An antibody Fv against a Variovorax FHA domain

The binder covered a surface of an FHA domain-containing protein from Variovorax where strands bearing isoleucine and valine met a set of polar, charged loops. Every structure was a prediction and every binding outcome was inferred from those models, with nothing measured.

Target sequence: MPRLIIMIGASQTKQIALGTETTIGRASGNDVVIDADQVSRLHAQISVGPAFVTIKDMGSRNGTFVNDARIDSQVLANGDNIRVGACEMRFLAGDQEYTQVEALRLMTVPGLLVDLDKLRGPAASAR

Starting Fv: VH: QVQLQQPGSELVRPGASVKLSCKASGYTNILQAMHWVKQRPGQGLEWIGNILPLTGRINYNEKFKRKATLTVDTSSNTAYMELSSLTSEDSAVYFCTVGRMDYWGQGTSVTVSS VL: DVVMTQTPLSLPVSLGDQASISCRSSQSAVDSDGATFFHWYLQKPGQSPKLLIYKISNRESGVPDRFSGSGSGTDFTLKISRVEAEDLGVYFCSQELDDIVTFGGGTKLEIK

Backbone model:
């Protein structure tokens, strides 16, 4: 199962597994609730298909950003940075759970994800 | 899969309080809302409120604002609802559910009896 | 205060019939950002509710394609193209509007 690492504080992260569909927004009915004024009630949606994982902006007021580019719809690649409002997230194609220290470094150090994947093997994350 | 574990039943006296628990396991995250829902025997569903565990923000149905108190312990992944000043009208099954309400606990049957 | 009215309250059917359940909200389900959080649930006797349809028309995983949802604004419909025994129970609609969730009163689908 693909995962997100989500920045929830200055040095705190949360990791979640992505099901077939994950909605992101301020409304309590979302799978990922970001309780901030700059986030639309239904902001973005991540869909896990047989071949691709796709993120779509759902008509948000302030936009959905992948690697600092505003998007309408985009296929996600391992290690992509996603931003909704001030909330930073990292897309991981694999099912590898990371420690808090590893996850924080993955959010802040460019290229580290590729290096960690080599050390852990090609593995389980591709499913 | 997400699993929401609730005690099966509680027998309480009128005028007392009861604190119901909902322990989450499996795929759950602090970024999902935790909801509570009441169902009296043979009746429909009533939304009581929710709590956002990360921020602690609570939304109440106005009908329950003075009846229910919602809390969460993020270290144990357990949501709580305390019902105060119990009467026979509070006898019901109380469910917890998460997110868009795609996962539900089995419910706790509360019986208020003298 | 939002009021959700379901009709009919009881819907007797024969197996294989079509069934149609209506839900009407006293206020538009479209919130301030233009989103609509409207869902359908089935509760079988002695069980917790189960999500069938989310965001008006999307079937939850494992829900048969004989179930369909439609509607907009204040009026929503759940249809079952050919009722099977496993479809019997009480159906509820729900709406989230500005952080407040409201359920409909329920429709009992039962054998004629």
């Amino acid at each position: 199962m693909p995962r997100l690492i989500i920045m929830i504080g200055a040095s705190q992260t949360k990791q979640i597994a992505l099901g077939t569909e994950t909605t992101i927004g301020r409304a309590s009915g979302n799978d990922v609730v970001i309780d901030a004024d700059q986030v639309s009630r239904l902001h973005a949606q991540i869909s896990v298909g047989p071949a691709f994982v796709t993120i779509k902006d759902m008509g948000s007021r302030n936009g959905t950003f992948v690697n600092d580019a505003r998007i309408d719809s985009q296929v996600l690649a391992n290690g992509d940075n996603i931003r909704v409002g001030a909330c930073e997230m990292r897309f991981l194609a694999g099912d590898q759970e990371y420690t808090q220290v590893e996850a924080l470094r993955l959010m802040t150090v460019p290229g580290l994800l590729v290096d960690l994947d080599k050390l852990r093997g090609p593995a389980a994350s591709a499913r | 899969q997400v699993q929401l574990q609730q005690p099966g039943s509680e027998l309480v006296r009128p005028g007392a309080s009861v604190k119901l628990s909902c322990k989450a396991s499996g795929y759950t995250n602090i970024l999902q809302a935790m909801h509570w829902v009441k169902q009296r025997p043979g009746q429909g569903l009533e939304w009581i409120g929710n709590i956002l565990p990360l921020t602690g923000r609570i939304n109440y149905n106005e009908k329950f604002k003075r009846k229910a108190t919602l809390t969460v312990d993020t270290s144990s992944n357990t949501a709580y609802m305390e019902l105060s000043s119990l009467t026979s009208e509070d006898s019901a099954v109380y469910f917890c559910t998460v997110g868009r309400m795609d996962y539900w606990g089995q419910g706790t049957s509360v019986t208020v009896s003298s | 205060d939002v009021v959700m009215t379901q009709t009919p309250l009881s819907l007797p059917v024969s197996l294989g019939d079509q069934a149609s359940i209506s839900c009407r909200s006293s206020q538009s389900a479209v919130d301030s950002d233009g989103a609509t959080f409207f869902h359908w649930y089935l509760q079988k006797p002695g069980q917790s509710p189960k999500l069938l349809i989310y965001k008006i028309s999307n079937r939850e995983s494992g829900v048969p394609d004989r179930f369909s949802g439609s509607g907009s604004g204040t009026d929503f419909t759940l249809k079952i193209s050919r009722v099977e025994a496993e479809d019997l129970g009480v159906y509820f609609c729900s709406q989230e509007l500005d952080d407040i969730v409201t359920f409909g009163g329920g429709t009992k689908l039962e054998i004629k």

Numbering is sequential along each chain. Binder residues carry VH or VL, and unprefixed residues belong to the target. Each variant was made from, and compared with, the best design at that point, called the parent sequence.

1. The first variant had phenylalanine in place of VH Leu31 and alanine in place of VH Leu52. The former leucine, in CDR-H1, had rested on Ile6 and Val32, and the latter, in CDR-H2, on Val33 and Asp35. Predicted target engagement was comparable to the parent's, so neither mutation was kept. The pose shifted, and the ring reached Lys14, Gln15 and Ile16 as well, while the alanine lost Val33. A gain at one site may have offset a loss at the other.

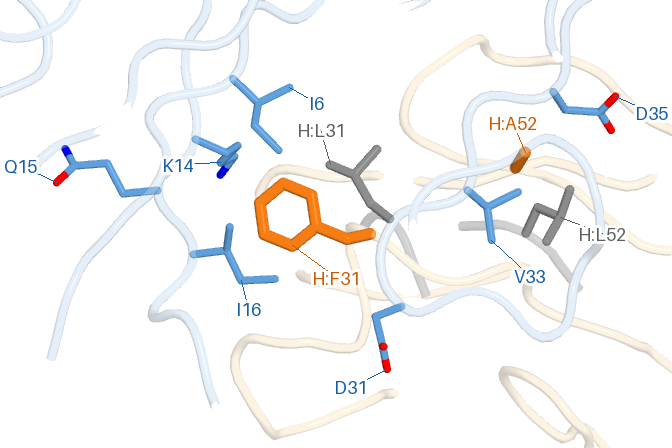
Phenylalanine in place of VH Leu31 and alanine in place of VH Leu52 near Ile6, Ile16, Val33 and Asp35, with old side chains gray, new ones orange and target residues blue. The close-ups each come from a single predicted structure, whose polar contacts are dashed; only those that persist from model to model count as bonds in the text.

2. Tyrosine went in place of VH Gly99, a CDR-H3 residue that had only grazed Ser28, Gly29 and Asn30. The predicted change in binding was a decrease. The tyrosine lay against Asp31, but VH Tyr27 lost its packing on Ile16 and VL Tyr54 its packing on Glu21. So large a ring probably could not fit beside the loop without disturbing other contacts.

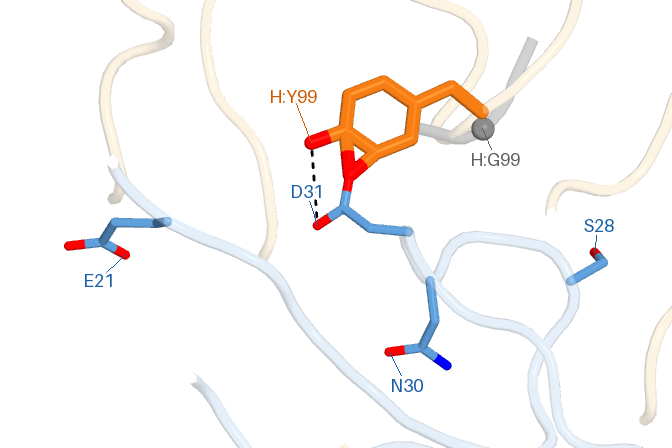
Tyrosine in place of VH Gly99, with Ser28, Asn30 and Asp31.

3. This variant combined alanine in place of VH Arg100 with glutamate in place of VL Asp99. These CDR3 residues had formed salt bridges with Asp31 and Arg41, respectively. Modelled binding worsened sharply. The Fv could no longer be placed reliably on the target, so there were no new contacts to read. Removing one charge and lengthening the other side chain may have upset two anchors, though either could have been responsible.

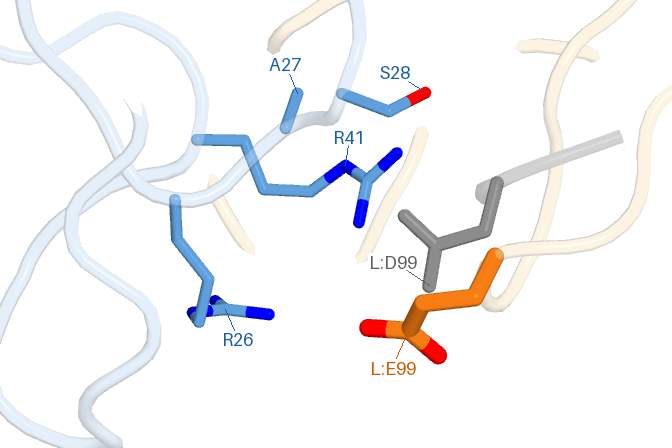
Glutamate in place of VL Asp99, with Arg26, Ser28 and Arg41.

4. Glycine was put in place of VH Leu31, the contact for Ile6 and Val32, and isoleucine in place of VH Leu54, which touched Ile8. Binding dropped, according to the model. The isoleucine still met Ile8, whereas the glycine kept only the position's backbone hydrogen bond to Val33. Lost hydrophobic packing was the likelier cause, although the mutations were not separated.

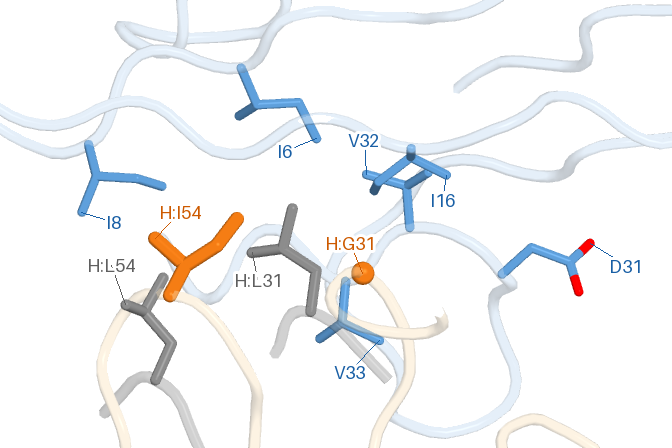
Glycine in place of VH Leu31 and isoleucine in place of VH Leu54, with Ile6, Ile8, Val32 and Val33.

5. Serine in place of VH Gly99 revisited the position skirting the Ser28 to Asn30 loop. Computed engagement was about level with the parent sequence, which was retained. The serine hydrogen-bonded to the Asn30 backbone, and a few CDR-H2 contacts rearranged. The site apparently had room for a small side chain but gained little from it.

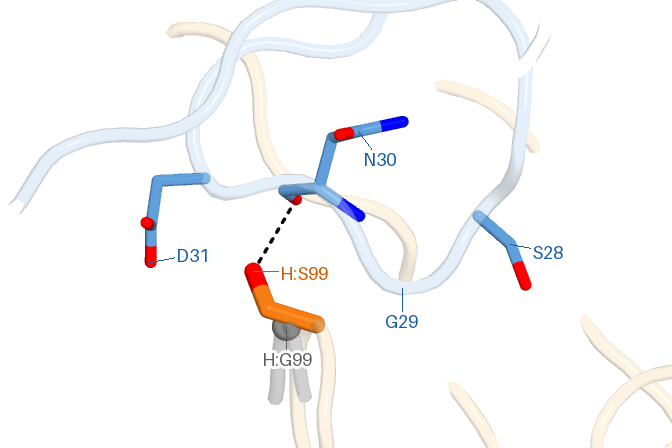
Serine in place of VH Gly99, with Ser28, Gly29 and Asn30.

6. Next came serine in place of VL Tyr54 and tyrosine in place of VL Glu96. The framework tyrosine had packed against and hydrogen-bonded to Glu21, while the CDR-L3 glutamate had hydrogen-bonded to Ser28 and Gly29 and paired with Arg41. A decrease in binding was predicted. The serine made no lasting contact, the new tyrosine merely leaned on Ser28 and Gly29, and VL Lys55 lost its bonds to Glu21 and Gln45. Polar interactions lost at both sites plausibly contributed.

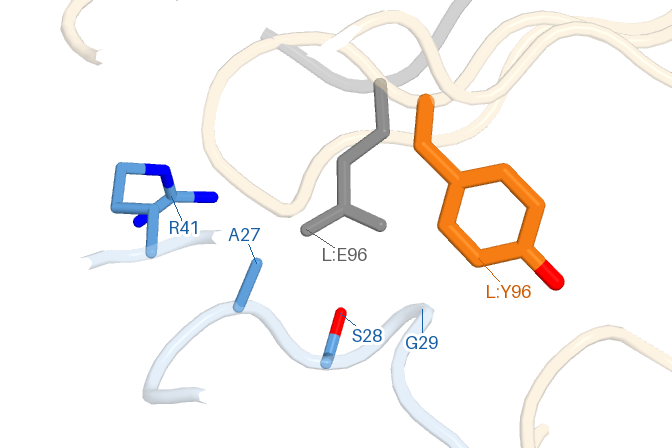
Tyrosine in place of VL Glu96, with Ser28, Gly29 and Arg41.

7. This variant carried glutamate in place of VL Asp33 and asparagine in place of VL Asp98. The first aspartate, in CDR-L1, had paired with Arg26, touched Ser40 and Arg41, and hydrogen-bonded to the Arg41 backbone; the second had only brushed Arg41. Predicted binding improved, and this became the parent sequence. The glutamate kept the Arg26 and Arg41 interactions but left Ser40, and the asparagine stayed peripheral. These similar contacts did not explain the gain.

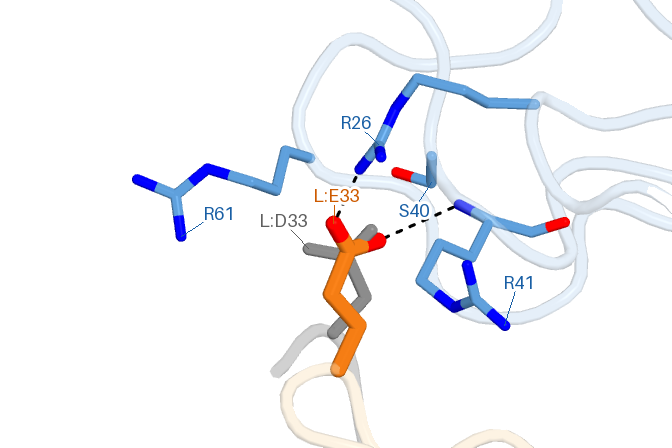
Glutamate in place of VL Asp33, with Arg26, Ser40 and Arg41.

8. Valine went in place of VH Thr28, which had no persistent contact, and methionine in place of VL Asp99, which in this parent hydrogen-bonded to Ser28 and paired with Arg41. In the model, binding fell steeply. The valine remained out of contact, the methionine only rested on Arg26, and VL Glu96 also lost its salt bridge to Arg41. Removing the carboxylate from this polar network was the probable cause, though it was not tested alone.

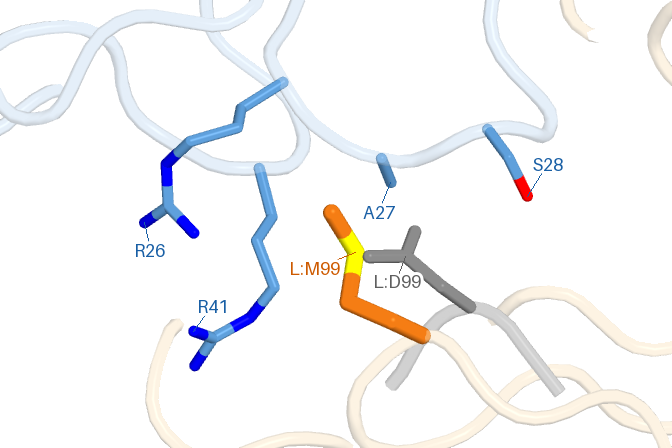
Methionine in place of VL Asp99, with Arg26, Ser28 and Arg41.

9. Aspartate was restored in place of VL Glu33, the partner of Arg26 and Arg41, while VL Asn98 stayed. Predicted engagement was reduced relative to the parent, which kept its glutamate. The aspartate retained both partners and added Ser40 and a salt bridge to Arg61, so the contacts offered no clear explanation. The comparison did show that the glutamate mattered in its own right, perhaps because its extra methylene eased the geometry.

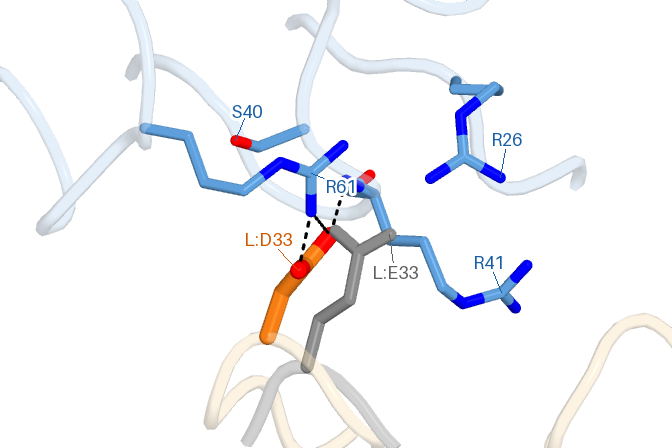
Aspartate in place of VL Glu33, with Arg26, Ser40, Arg41 and Arg61.

10. Leucine in place of VL Glu96 altered a residue that in this parent formed a salt bridge with Arg41. The computed result was a decrease in binding. The leucine touched only Gly29. A side chain unable to form either a salt bridge or a hydrogen bond seemed ill suited to this polar loop.

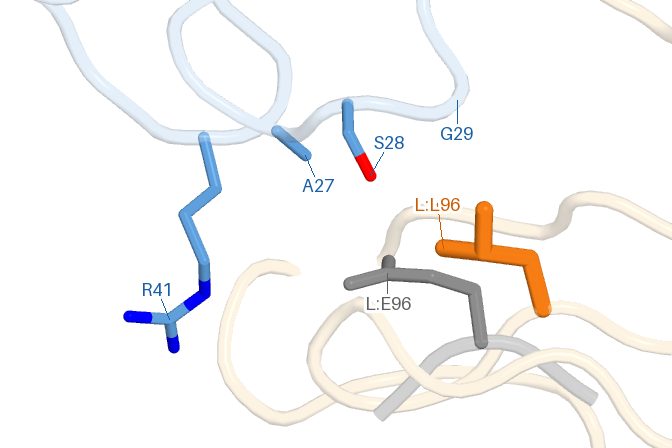
Leucine in place of VL Glu96, with Ser28, Gly29 and Arg41.

11. Phenylalanine was tried alone in place of VH Leu31, which now touched Ile6, Lys14 and Val32. Modelled binding improved, and the mutation entered the parent sequence. The ring kept those contacts and the backbone bond to Val33, and added Ile8 and Ile16, probably covering the hydrophobic strand surface more fully. This suggested that VH Ala52 had masked a benefit in the first variant, although the parents differed.

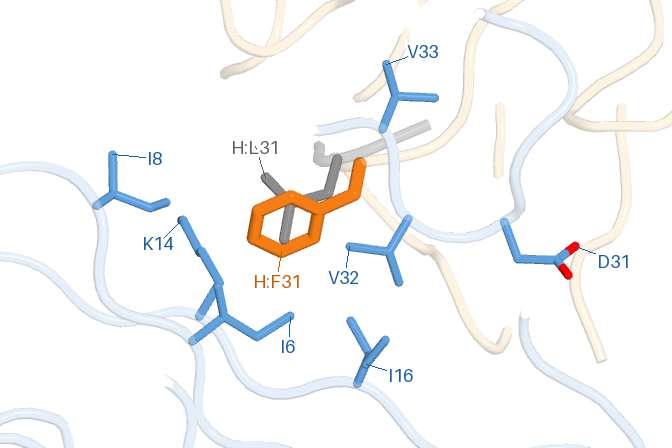
Phenylalanine in place of VH Leu31, with Ile6, Ile8, Lys14, Ile16 and Val32.

12. Aspartate again went in place of VL Glu33, which by now paired with both Arg26 and Arg61 and contacted Arg41. Binding was predicted to drop, and the glutamate stayed. The aspartate preserved all those interactions and added Ser40. The preference for the longer acid thus held in a second background, still without an evident reason in the contacts.

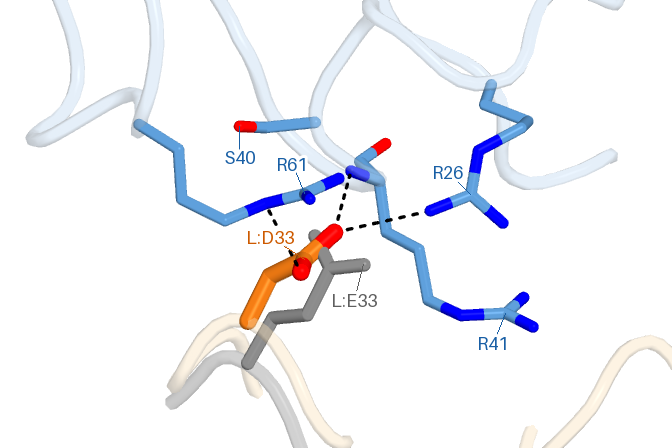
Aspartate in place of VL Glu33, with Arg26, Arg41 and Arg61.

13. Leucine was put in place of VH Phe31, which spanned Ile6, Ile8, Lys14, Ile16 and Val32, together with lysine in place of VH Arg57, the CDR-H2 partner of Asp35. Computed engagement fell below the parent's. The lysine maintained the salt bridge, but the leucine's packing shrank to Ile6 and Val32. The smaller hydrophobic footprint fitted the eleventh variant's result, though the lysine might also have contributed.

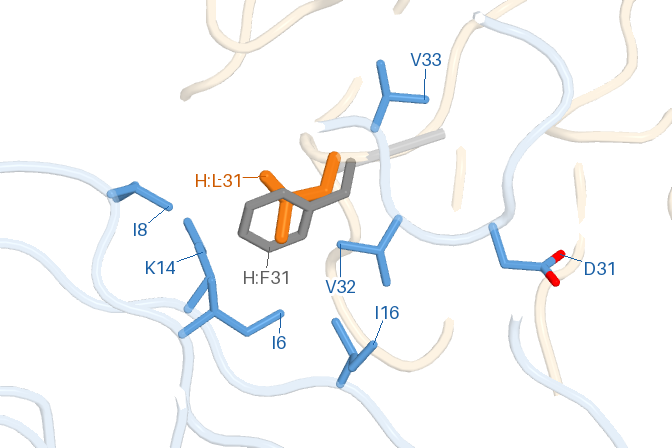
Leucine in place of VH Phe31, with Ile6, Ile8, Lys14, Ile16 and Val32.

14. This variant had phenylalanine in place of VL Asn58, a CDR-L2 residue without a stable contact, and asparagine in place of VL Glu96, which bonded to Ser28, Gly29 and Arg41. The prediction was an increase in binding, and both mutations were kept. The phenylalanine just grazed Glu21, and the asparagine held the Ser28 hydrogen bond while giving up the other two interactions. Elsewhere, VH Tyr27 gained a hydrogen bond to the Gln15 backbone and VH Thr55 one to Asp35. A compact polar residue may have suited the loop where leucine and tyrosine had not, but neither mutation could be credited alone.

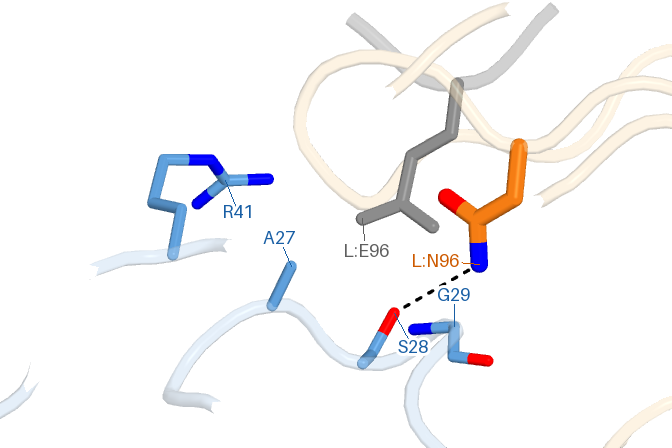
Asparagine in place of VL Glu96, with Ser28, Gly29 and Arg41.

That variant was the best overall, with a confidently modelled interface and far better predicted binding than the starting Fv. It carried VH Phe31 and VL Glu33, Phe58, Asn96 and Asn98.

Final Fv: VH: QVQLQQPGSELVRPGASVKLSCKASGYTNIFQAMHWVKQRPGQGLEWIGNILPLTGRINYNEKFKRKATLTVDTSSNTAYMELSSLTSEDSAVYFCTVGRMDYWGQGTSVTVSS VL: DVVMTQTPLSLPVSLGDQASISCRSSQSAVDSEGATFFHWYLQKPGQSPKLLIYKISFRESGVPDRFSGSGSGTDFTLKISRVEAEDLGVYFCSQNLNDIVTFGGGTKLEIK

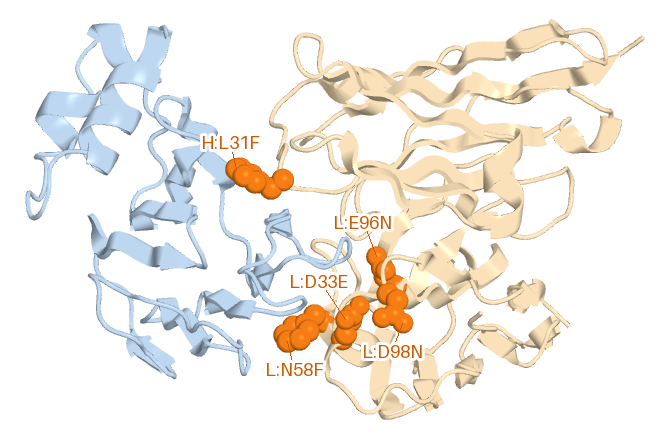
The whole final complex, with the target pale blue, the binder pale orange and side chains that differ from the start as orange spheres.

On the strands, the predictions favored a large aromatic residue at VH position 31, covering Ile6, Ile8, Ile16 and Val32, with leucines retained at VH positions 52 and 54. At the loops, they favored glutamate over aspartate at VL position 33, aspartate at VL position 99 facing Ser28 and Arg41, and a polar side chain of modest size at VL position 96. The best model also kept VH Arg100, VH Arg57 and VL Lys55 opposite Asp31, Asp35 and Glu21, although none was tested alone. The changes to avoid, on these predictions, were bulk at VH position 99, a smaller side chain at VH position 31, and hydrophobic or bulky replacements for the CDR-L3 residues facing Ser28 and Arg41.